# Designing a minibinder against RecX

The target is the regulatory protein RecX from Nitrospinaceae.

Target sequence: MWIWGMRVNPLNPKAKNPPRPRPPDRPAMPPEEEVQQARSLAYRYLSYRDRSERETADHLRKKGLDEVVVQETLRYLKEANYLDDRRFAEHWARTRAENKQFGKYRLRQELVGKGLTQDLIDETLDALFDTVREIDLARACVEKKLRSMQDLDPDKKKRRLTGLLQRKGFSSHIIYQVLD

Starting binder: PELTEEERKERRRAARLPLALASFARRLPLAVLAGLEDGLLNGLSPEQTAAAVIENLEKVVERFEEEEAEAD

The two are predicted to dock like this:
């Protein structure tokens, strides 16, 4: 099950006589320079905003880092508390709900896209909506949108608001309650 | 009683501020670490490394200000 990077190869890190670099199509043991590069990339990526573990892994992979180096870097970042999917989920869900007036279904979709587990997503959304009423988010969304709507008849306004609330991830029950 | 738009904005701002500050505070050490690692990787002098760190910190502050403006 273990690959060479997961067991920390003693022949590579800080060796006085490191192995010669291999051709690019098959990376050798991760050099200290590649580990340092991965950490620098990760620190910068995380300094822009909080990220999920999966987002960070994908970012490092797109930079062409060896999978062993990616996994070692993720382990280090989690140990140092620079990565925390629970913290990320809580902050992401609340920020998106308050700033974009997203409903429960849209928030769930976004968190799934960030690679979070179903159990953590359920916990996160339950906690959020214990403190914020989802219908209040939908009402705020409508009030915000109404200020930019001009010269529309009532049926056209209702149709546009229904579509907006559907895209924002509100249930049909909430949509009808807000627009009735 | 019905709240005005400005009153609703202030309530949203007050509710989100502690989380925004916690997020900002967590990102400052990362900006420092990114600059230090870049200095080591590129063989920068201590003065050049400090300048890179300061530049990274300035970007985090700018990003935070943009996030607060976007939330309004």
């Amino acid at each position: 099950m273990w690959i060479w990077g997961m067991r920390v190869n003693p022949l590579n890190p800080k060796a006085k006589n490191p192995p010669r670099p291999r051709p690019p199509d098959r990376p050798a043991m991760p050099p200290e320079e590649e580990v340092q590069q991965a950490r620098s990339l990760a620190y910068r990526y995380l300094s822009y905003r909080d990220r999920s573990e999966r987002e960070t892994a994908d970012h490092l992979r797109k930079k062409g880092l060896d999978e062993v180096v990616v996994q070692e870097t993720l382990r280090y970042l989690k140990e140092a508390n620079y990565l925390d999917d629970r913290r990320f989920a809580e902050h992401w869900a609340r920020t998106r709900a308050e700033n974009k007036q997203f409903g429960k279904y849209r928030l769930r979709q976004e968190l799934v896209g960030k690679g979070l587990t179903q159990d953590l997503i359920d916990e996160t959304l339950d906690a959020l909506f214990d403190t914020v009423r989802e219908i209040d988010l939908a009402r705020a969304c409508v009030e915000k949108k109404l200020r930019s709507m001009q010269d529309l008849d009532p049926d056209k306004k209702k149709r546009r608001l229904t579509g907006l609330l559907q895209r924002k991830g509100f249930s049909s029950h909430i949509i009808y309650q807000v627009l009735d | 009683p019905e709240l005005t738009e400005e009153e609703r904005k202030e309530r949203r701002r007050a509710a989100r501020l502690p989380l925004a500050l916690a997020s900002f505070a967590r990102r400052l050490p990362l900006a420092v670490l990114a600059g230090l690692e870049d200095g080591l990787l590129n063989g920068l002098s201590p003065e050049q490394t400090a300048a890179a760190v300061i530049e990274n910190l300035e970007k985090v502050v700018e990003r935070f200000e943009e996030e607060e403006a976007e939330a309004d």

Every structure and binding outcome described here is a computed prediction, with nothing measured.

## Step 1: L33M/D38E

L33M/D38E leaves the predicted stability of the complex about unchanged. Met33 lies against the target's Tyr43 and Tyr82, just as leucine does. The longer Glu38 keeps the salt bridge to target Arg44 but gives up the hydrogen bond to Ser40, while binder Glu37 and Leu40 pick up contacts with target Gln36. The starting design remains the running best.

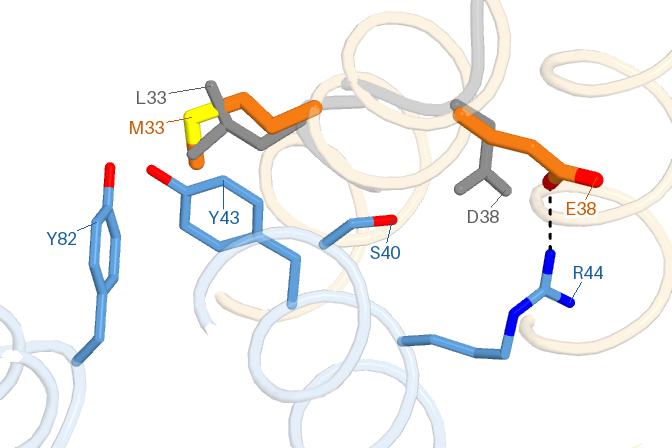
L33M/D38E beside target Ser40, Tyr43, Arg44 and Tyr82, with old side chains gray, new ones orange and target residues blue. Dashes in these pictures mark polar contacts in a single prediction; some don't hold up in repeat predictions, and the text doesn't count them.

## Step 2: L30D

Here the model has L30D, and it appears to impair binding severely. Leu30, on the binder's first helix, nestles among the target's Tyr43, Leu46, Ser47 and Tyr82. With aspartate, no reliable bound arrangement emerges. The likely cause is the cost of stripping water from a charge in a largely hydrophobic pocket.

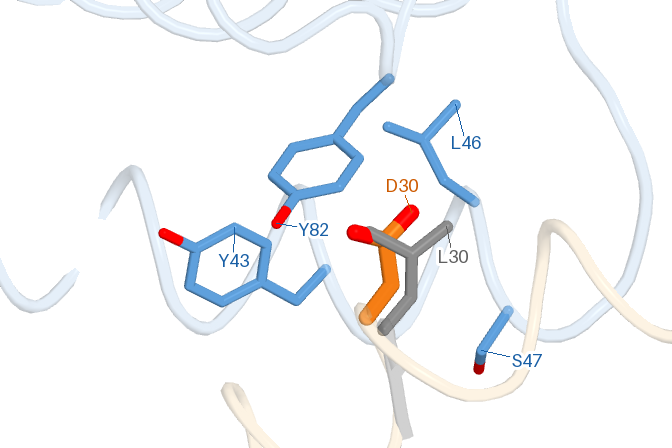
L30D laid onto the earlier pose, with target Tyr43, Leu46, Ser47 and Tyr82.

## Step 3: L41T

Think of L41T as a neutral substitution for predicted binding. Leu41 rests on the target's Gln36 and Gln37, which the shorter threonine only grazes. Packing at this polar edge seems to contribute little, and the running best keeps leucine.

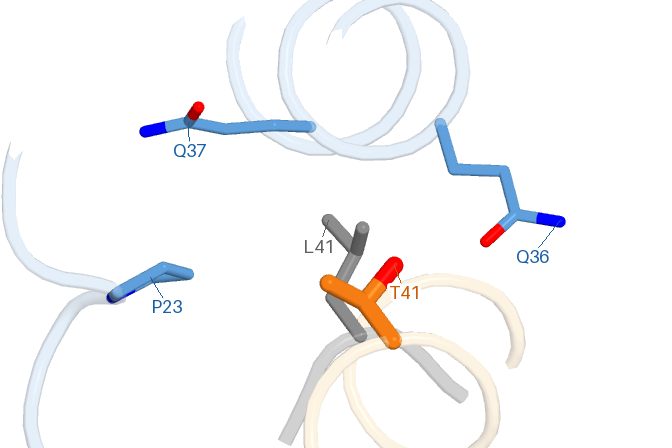
L41T with the old binder laid onto the new pose, near target Pro23, Gln36 and Gln37.

## Step 4: A31I

With A31I, the predicted affinity falls sharply. Ala31 just brushes the target's Ser47, and the isoleucine variant cannot be placed on the target with confidence. A light contact need not mean spare room: a branched side chain may well hold the helices apart.

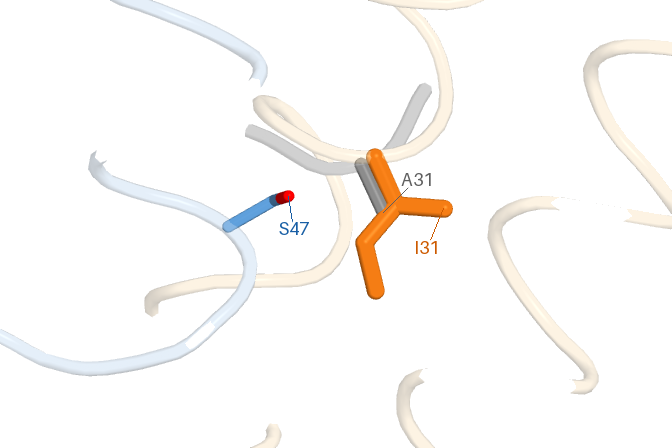
A31I next to target Ser47.

## Step 5: R63W

R63W in the binder: likely a far poorer binder than the running best. Arg63, on the second helix, leans on the target's Tyr48. Tryptophan can stack with tyrosine in principle, yet the predicted docking becomes uncertain. Perhaps its rigid rings cannot fit where a flexible arginine does.

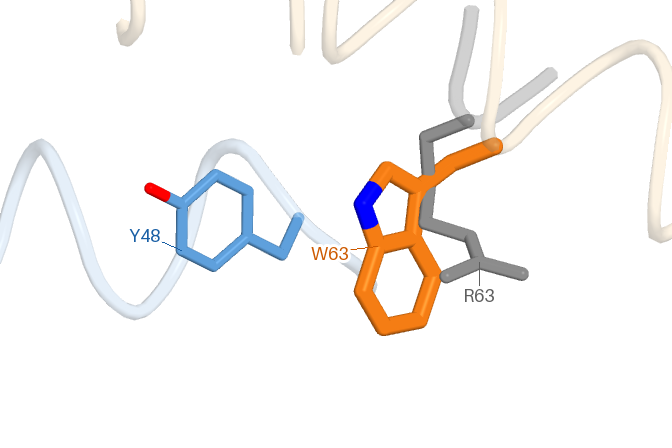
R63W next to target Tyr48.

## Step 6: R27W/A31K

If R27W/A31K is applied, binding is expected to drop steeply. Arg27 lies along the target's Ser47 and Arg49 and hydrogen-bonds to the backbone of Tyr48. Tryptophan may not reproduce that bond, and lysine again enlarges binder position 31. The variant has no dependable pose, and either substitution could be responsible.

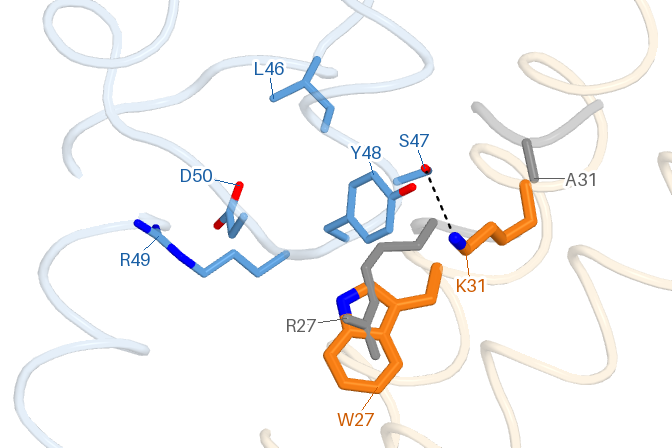
R27W/A31K beside target Leu46, Ser47, Tyr48, Arg49 and Asp50.

## Step 7: L30F

The computed outcome of L30F is a complex about as stable as before. Phenylalanine meets the same target residues as leucine: Tyr43, Leu46, Ser47 and Tyr82. The pocket seems to accept a larger hydrophobic group without rewarding it, so the starting design stays.

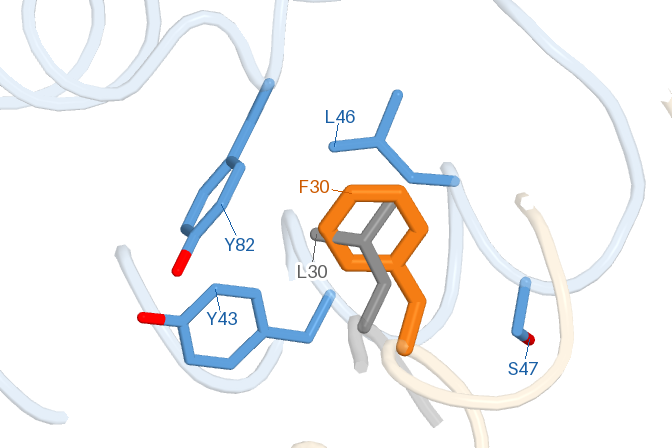
L30F among target Tyr43, Leu46, Ser47 and Tyr82.

## Step 8: L30I

Modeling L30I suggests enhanced binding. Isoleucine keeps leucine's partners in the pocket, and the new contacts appear far away. Binder Glu2 forms a salt bridge with target Arg133, and binder Glu5 settles on target Ala140, though close to the like-charged Glu143.

Branching nearer the backbone may seat the long helix a little differently, helping its N-terminal end engage. L30I is carried forward as the new running best.

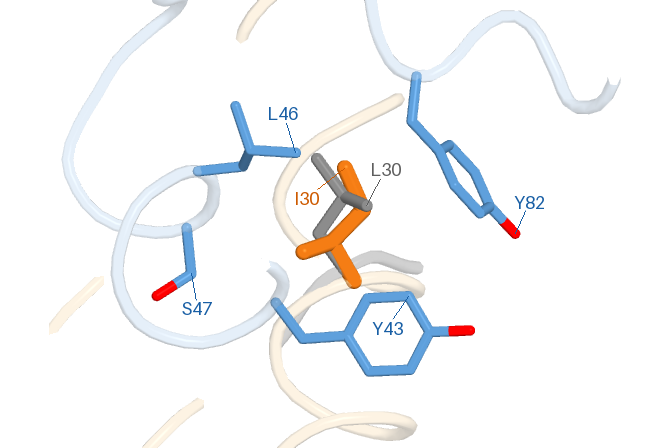
L30I among target Tyr43, Leu46, Ser47 and Tyr82.

## Step 9: E2Y

Count E2Y as a predicted downgrade. Glu2, in the binder's N-terminal loop, pairs with target Arg133, whereas tyrosine finds no lasting partner. Binder Arg27 also loses a hydrogen bond to the backbone of target Ser47. Binder Arg16 gains packing on target Arg94, but apparently that does not compensate. Glutamate stays.

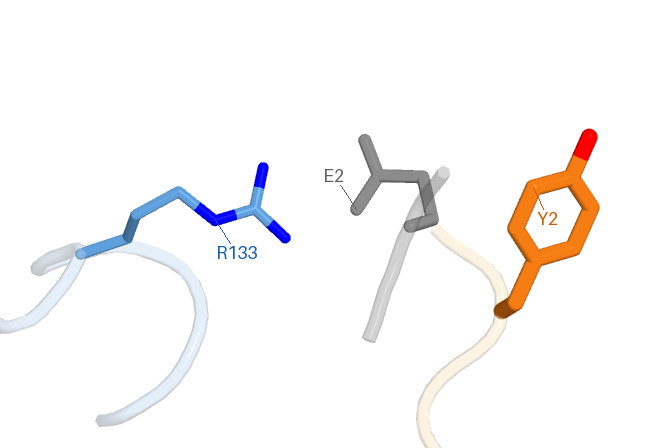
E2Y near target Arg133.

## Step 10: A52D

With A52D, the modeled affinity rises. Neither alanine nor aspartate at this second-helix position makes steady contact with the target. The pose shifts, bringing binder Arg16 onto target Arg94 and breaking the hydrogen bond from binder Asp38 to target Ser40. These contacts do not really explain the gain, which may be indirect. A52D joins L30I in the running best.

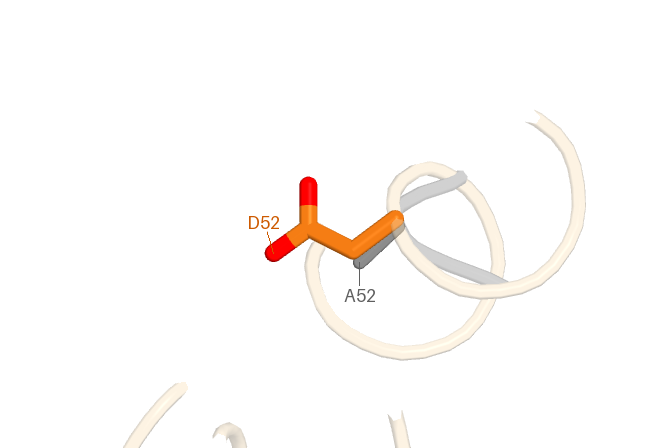
A52D, with no target residue close enough to be drawn.

## Step 11: R13N

R13N likely gives a much poorer binder than the running best. Arg13 only skims the target's Glu98, and asparagine makes no stable contact. Nearby, binder Glu2 loses its salt bridge to target Arg133, and binder Glu5 leaves target Ala140. Arginine may help position this end through long-range attraction or by favoring a helix more than asparagine does. Its direct contact alone hardly explains so large a drop.

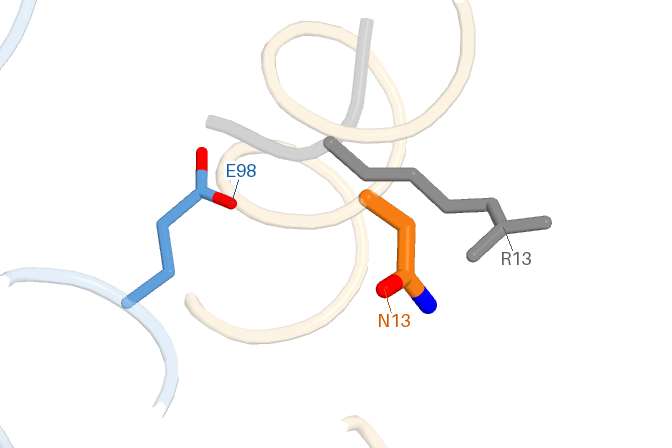
R13N near target Glu98.

## Step 12: A34L

If A34L is applied, predicted binding goes down. Ala34 sits against the target's Tyr43 and Arg44, and leucine reaches Ser40 as well. Binder Asp38 regains its hydrogen bond to that serine, but the pose shifts and binder Glu37 stops packing on it. Binder Arg16 also leaves target Arg94, and binder Arg27 loses its bond to the target's Ser47 backbone. Among these neighbors, the added bulk seems to displace more than it contributes. The running best is unchanged.

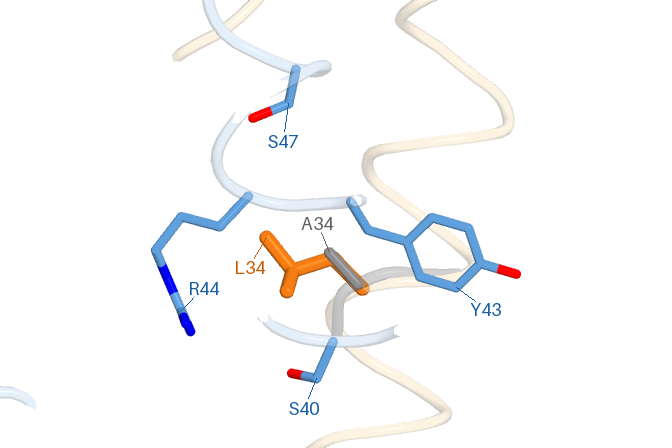
A34L beside target Ser40, Tyr43, Arg44 and Ser47.

## Step 13: L33I/E37D

L33I/E37D strongly destabilizes the predicted complex. Ile33 holds on to target Tyr43 but loses Tyr82. Asp37 still touches target Ser40 and Tyr43 but lacks glutamate's hydrogen bond with Gln36. The pose moves, and binder Leu41 comes away from target Gln36 and Gln37. Both replacements have less reach, which could loosen this end, though their effects cannot be separated.

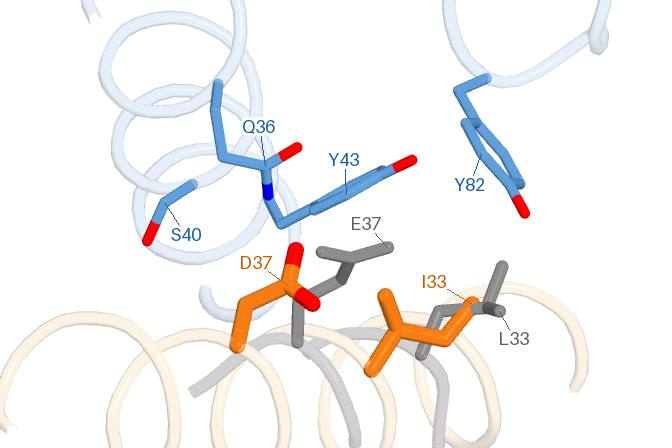
L33I/E37D beside target Gln36, Ser40, Tyr43 and Tyr82.

## Step 14: R8L/A71L

In the model, R8L/A71L appears to impair binding badly. Arg8 packs against the target's Asp136 and forms a salt bridge with it, despite the nearby positive Arg133. Ala71, near the binder's C-terminus, lightly touches target Glu98 and Asn99. Neither leucine keeps a steady contact.

The binder shifts, and its Glu2, Glu5 and Arg12 leave target Arg133, Ala140 and Val132, respectively. New contacts, including a salt bridge from binder Glu5 to target Arg147, do not make up for this. Losing Arg8 is a plausible cause, but A71L may contribute too.

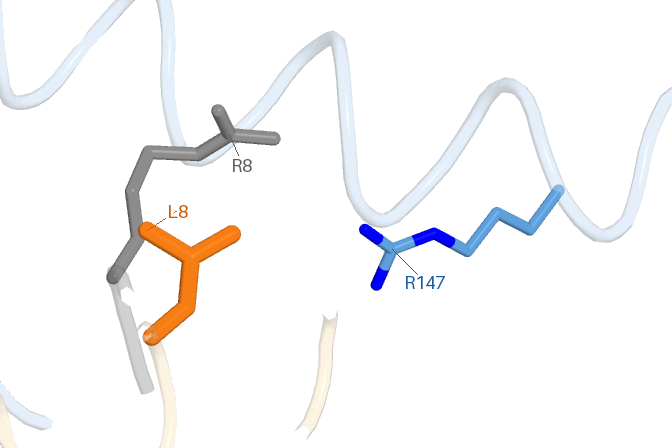
R8L with the old binder laid onto the new pose, near target Arg147.

## Step 15: I30L

Think of I30L, which restores the original leucine, as a downgrade to predicted binding. The pocket partners are the same, but the pose shifts. Binder Asp38 recovers its bond to target Ser40, while binder Glu2, Glu5 and Arg8 lose their salt bridge or packing at target Arg133, Ala140 and Asp136. This largely mirrors step 8 and supports the idea that isoleucine helps align the distant end of the helix. Ile30 stays.

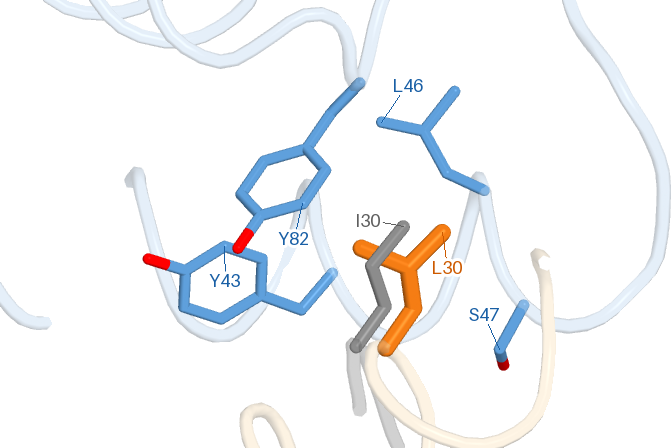
I30L among target Tyr43, Leu46, Ser47 and Tyr82.

## Step 16: A34L/E37N

With A34L/E37N, the computed affinity rises. Leu34 again covers the target's Ser40, Tyr43 and Arg44. Asn37 hydrogen-bonds to target Ser40 and the backbone of Gln36 while keeping glutamate's packing on Tyr43. Binder Asp38 also bonds to Ser40, and binder Leu19 and Leu41 gain contacts with target Arg94 and Glu33, although binder Arg27 loses its bond to the target's Ser47 backbone.

This variant differs from step 12 only by E37N, so asparagine makes the difference when Leu34 is present. Its compact amide, which both donates and accepts hydrogen bonds, may fit better beside the leucine. E37N is never tried alone, so whether it needs Leu34 is unknown. Both enter the running best.

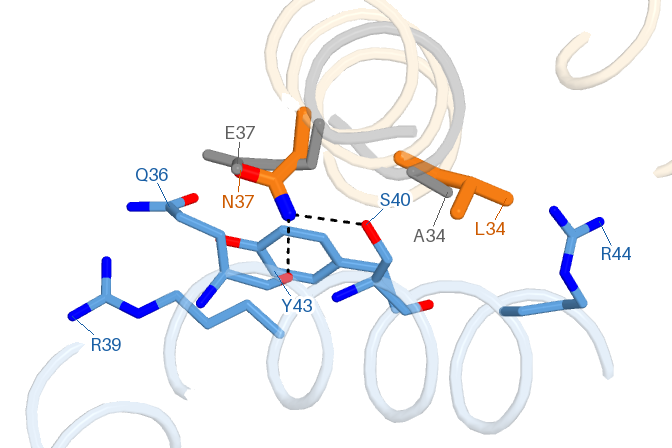
A34L/E37N beside target Gln36, Arg39, Ser40, Tyr43 and Arg44.

## Step 17: L19V

L19V in the binder: likely weaker than the running best. Leu19 spans the target's Glu90, His91 and Arg94, while valine reaches only His91. Binder Ser23 gains contact with that histidine, but binder Arg16 loses its packing on target Thr95 and its salt bridge to Glu98, and binder Leu41 leaves target Glu33. Leucine's length seems to support the middle of the interface, and it is retained.

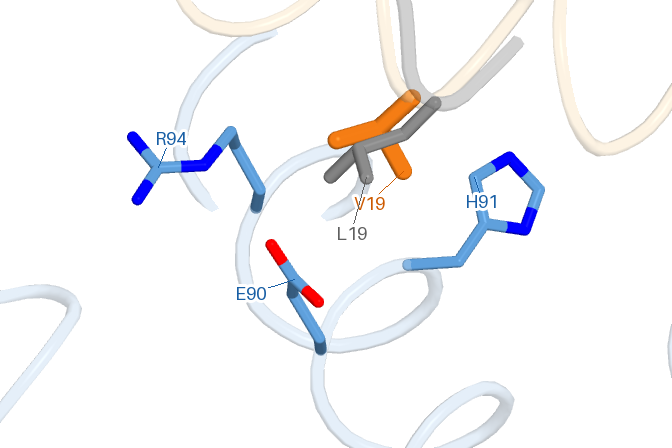
L19V beside target Glu90, His91 and Arg94.

## The resulting design

The overall best comes from step 16 and carries L30I/A34L/E37N/A52D. It is predicted to bind far better than the starting design, with a confidently modeled interface.

Final binder: PELTEEERKERRRAARLPLALASFARRLPIAVLLGLNDGLLNGLSPEQTAADVIENLEKVVERFEEEEAEAD

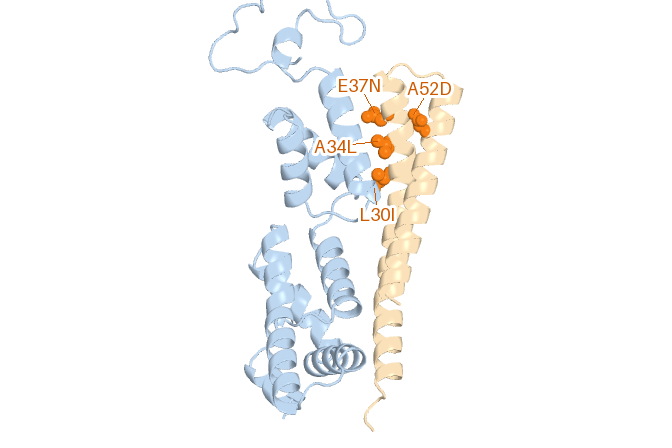
The final complex, with the target pale blue, the binder pale orange and side chains that differ from the start as orange spheres.

## What RecX wants from a binder

The predictions favor a long helix with a hydrophobic residue at position 30, preferably isoleucine, in the pocket formed by target Tyr43, Leu46, Ser47 and Tyr82. Binder Leu33 covers the same tyrosines. Next to it, the models prefer binder Leu34 together with Asn37 around target Ser40, and Asp38 pairs with target Arg44. Binder position 41 seems more forgiving.

Farther along, the favored design uses Leu19 to reach across target Glu90, His91 and Arg94. It also matches charges, with binder Glu2, Arg8, Arg16 and Arg26 facing target Arg133, Asp136, Glu98 and Asp50, respectively. Binder Arg27 and Arg63 both engage target Tyr48. Arg13 and Asp52 are favored in the binder despite little or no direct contact.

The predictions argue against a charge at binder position 30, bulk at 31, tryptophan at 63, a shorter side chain at 19, removing the N-terminal charge pairs, and leucine at 34 while glutamate remains at 37.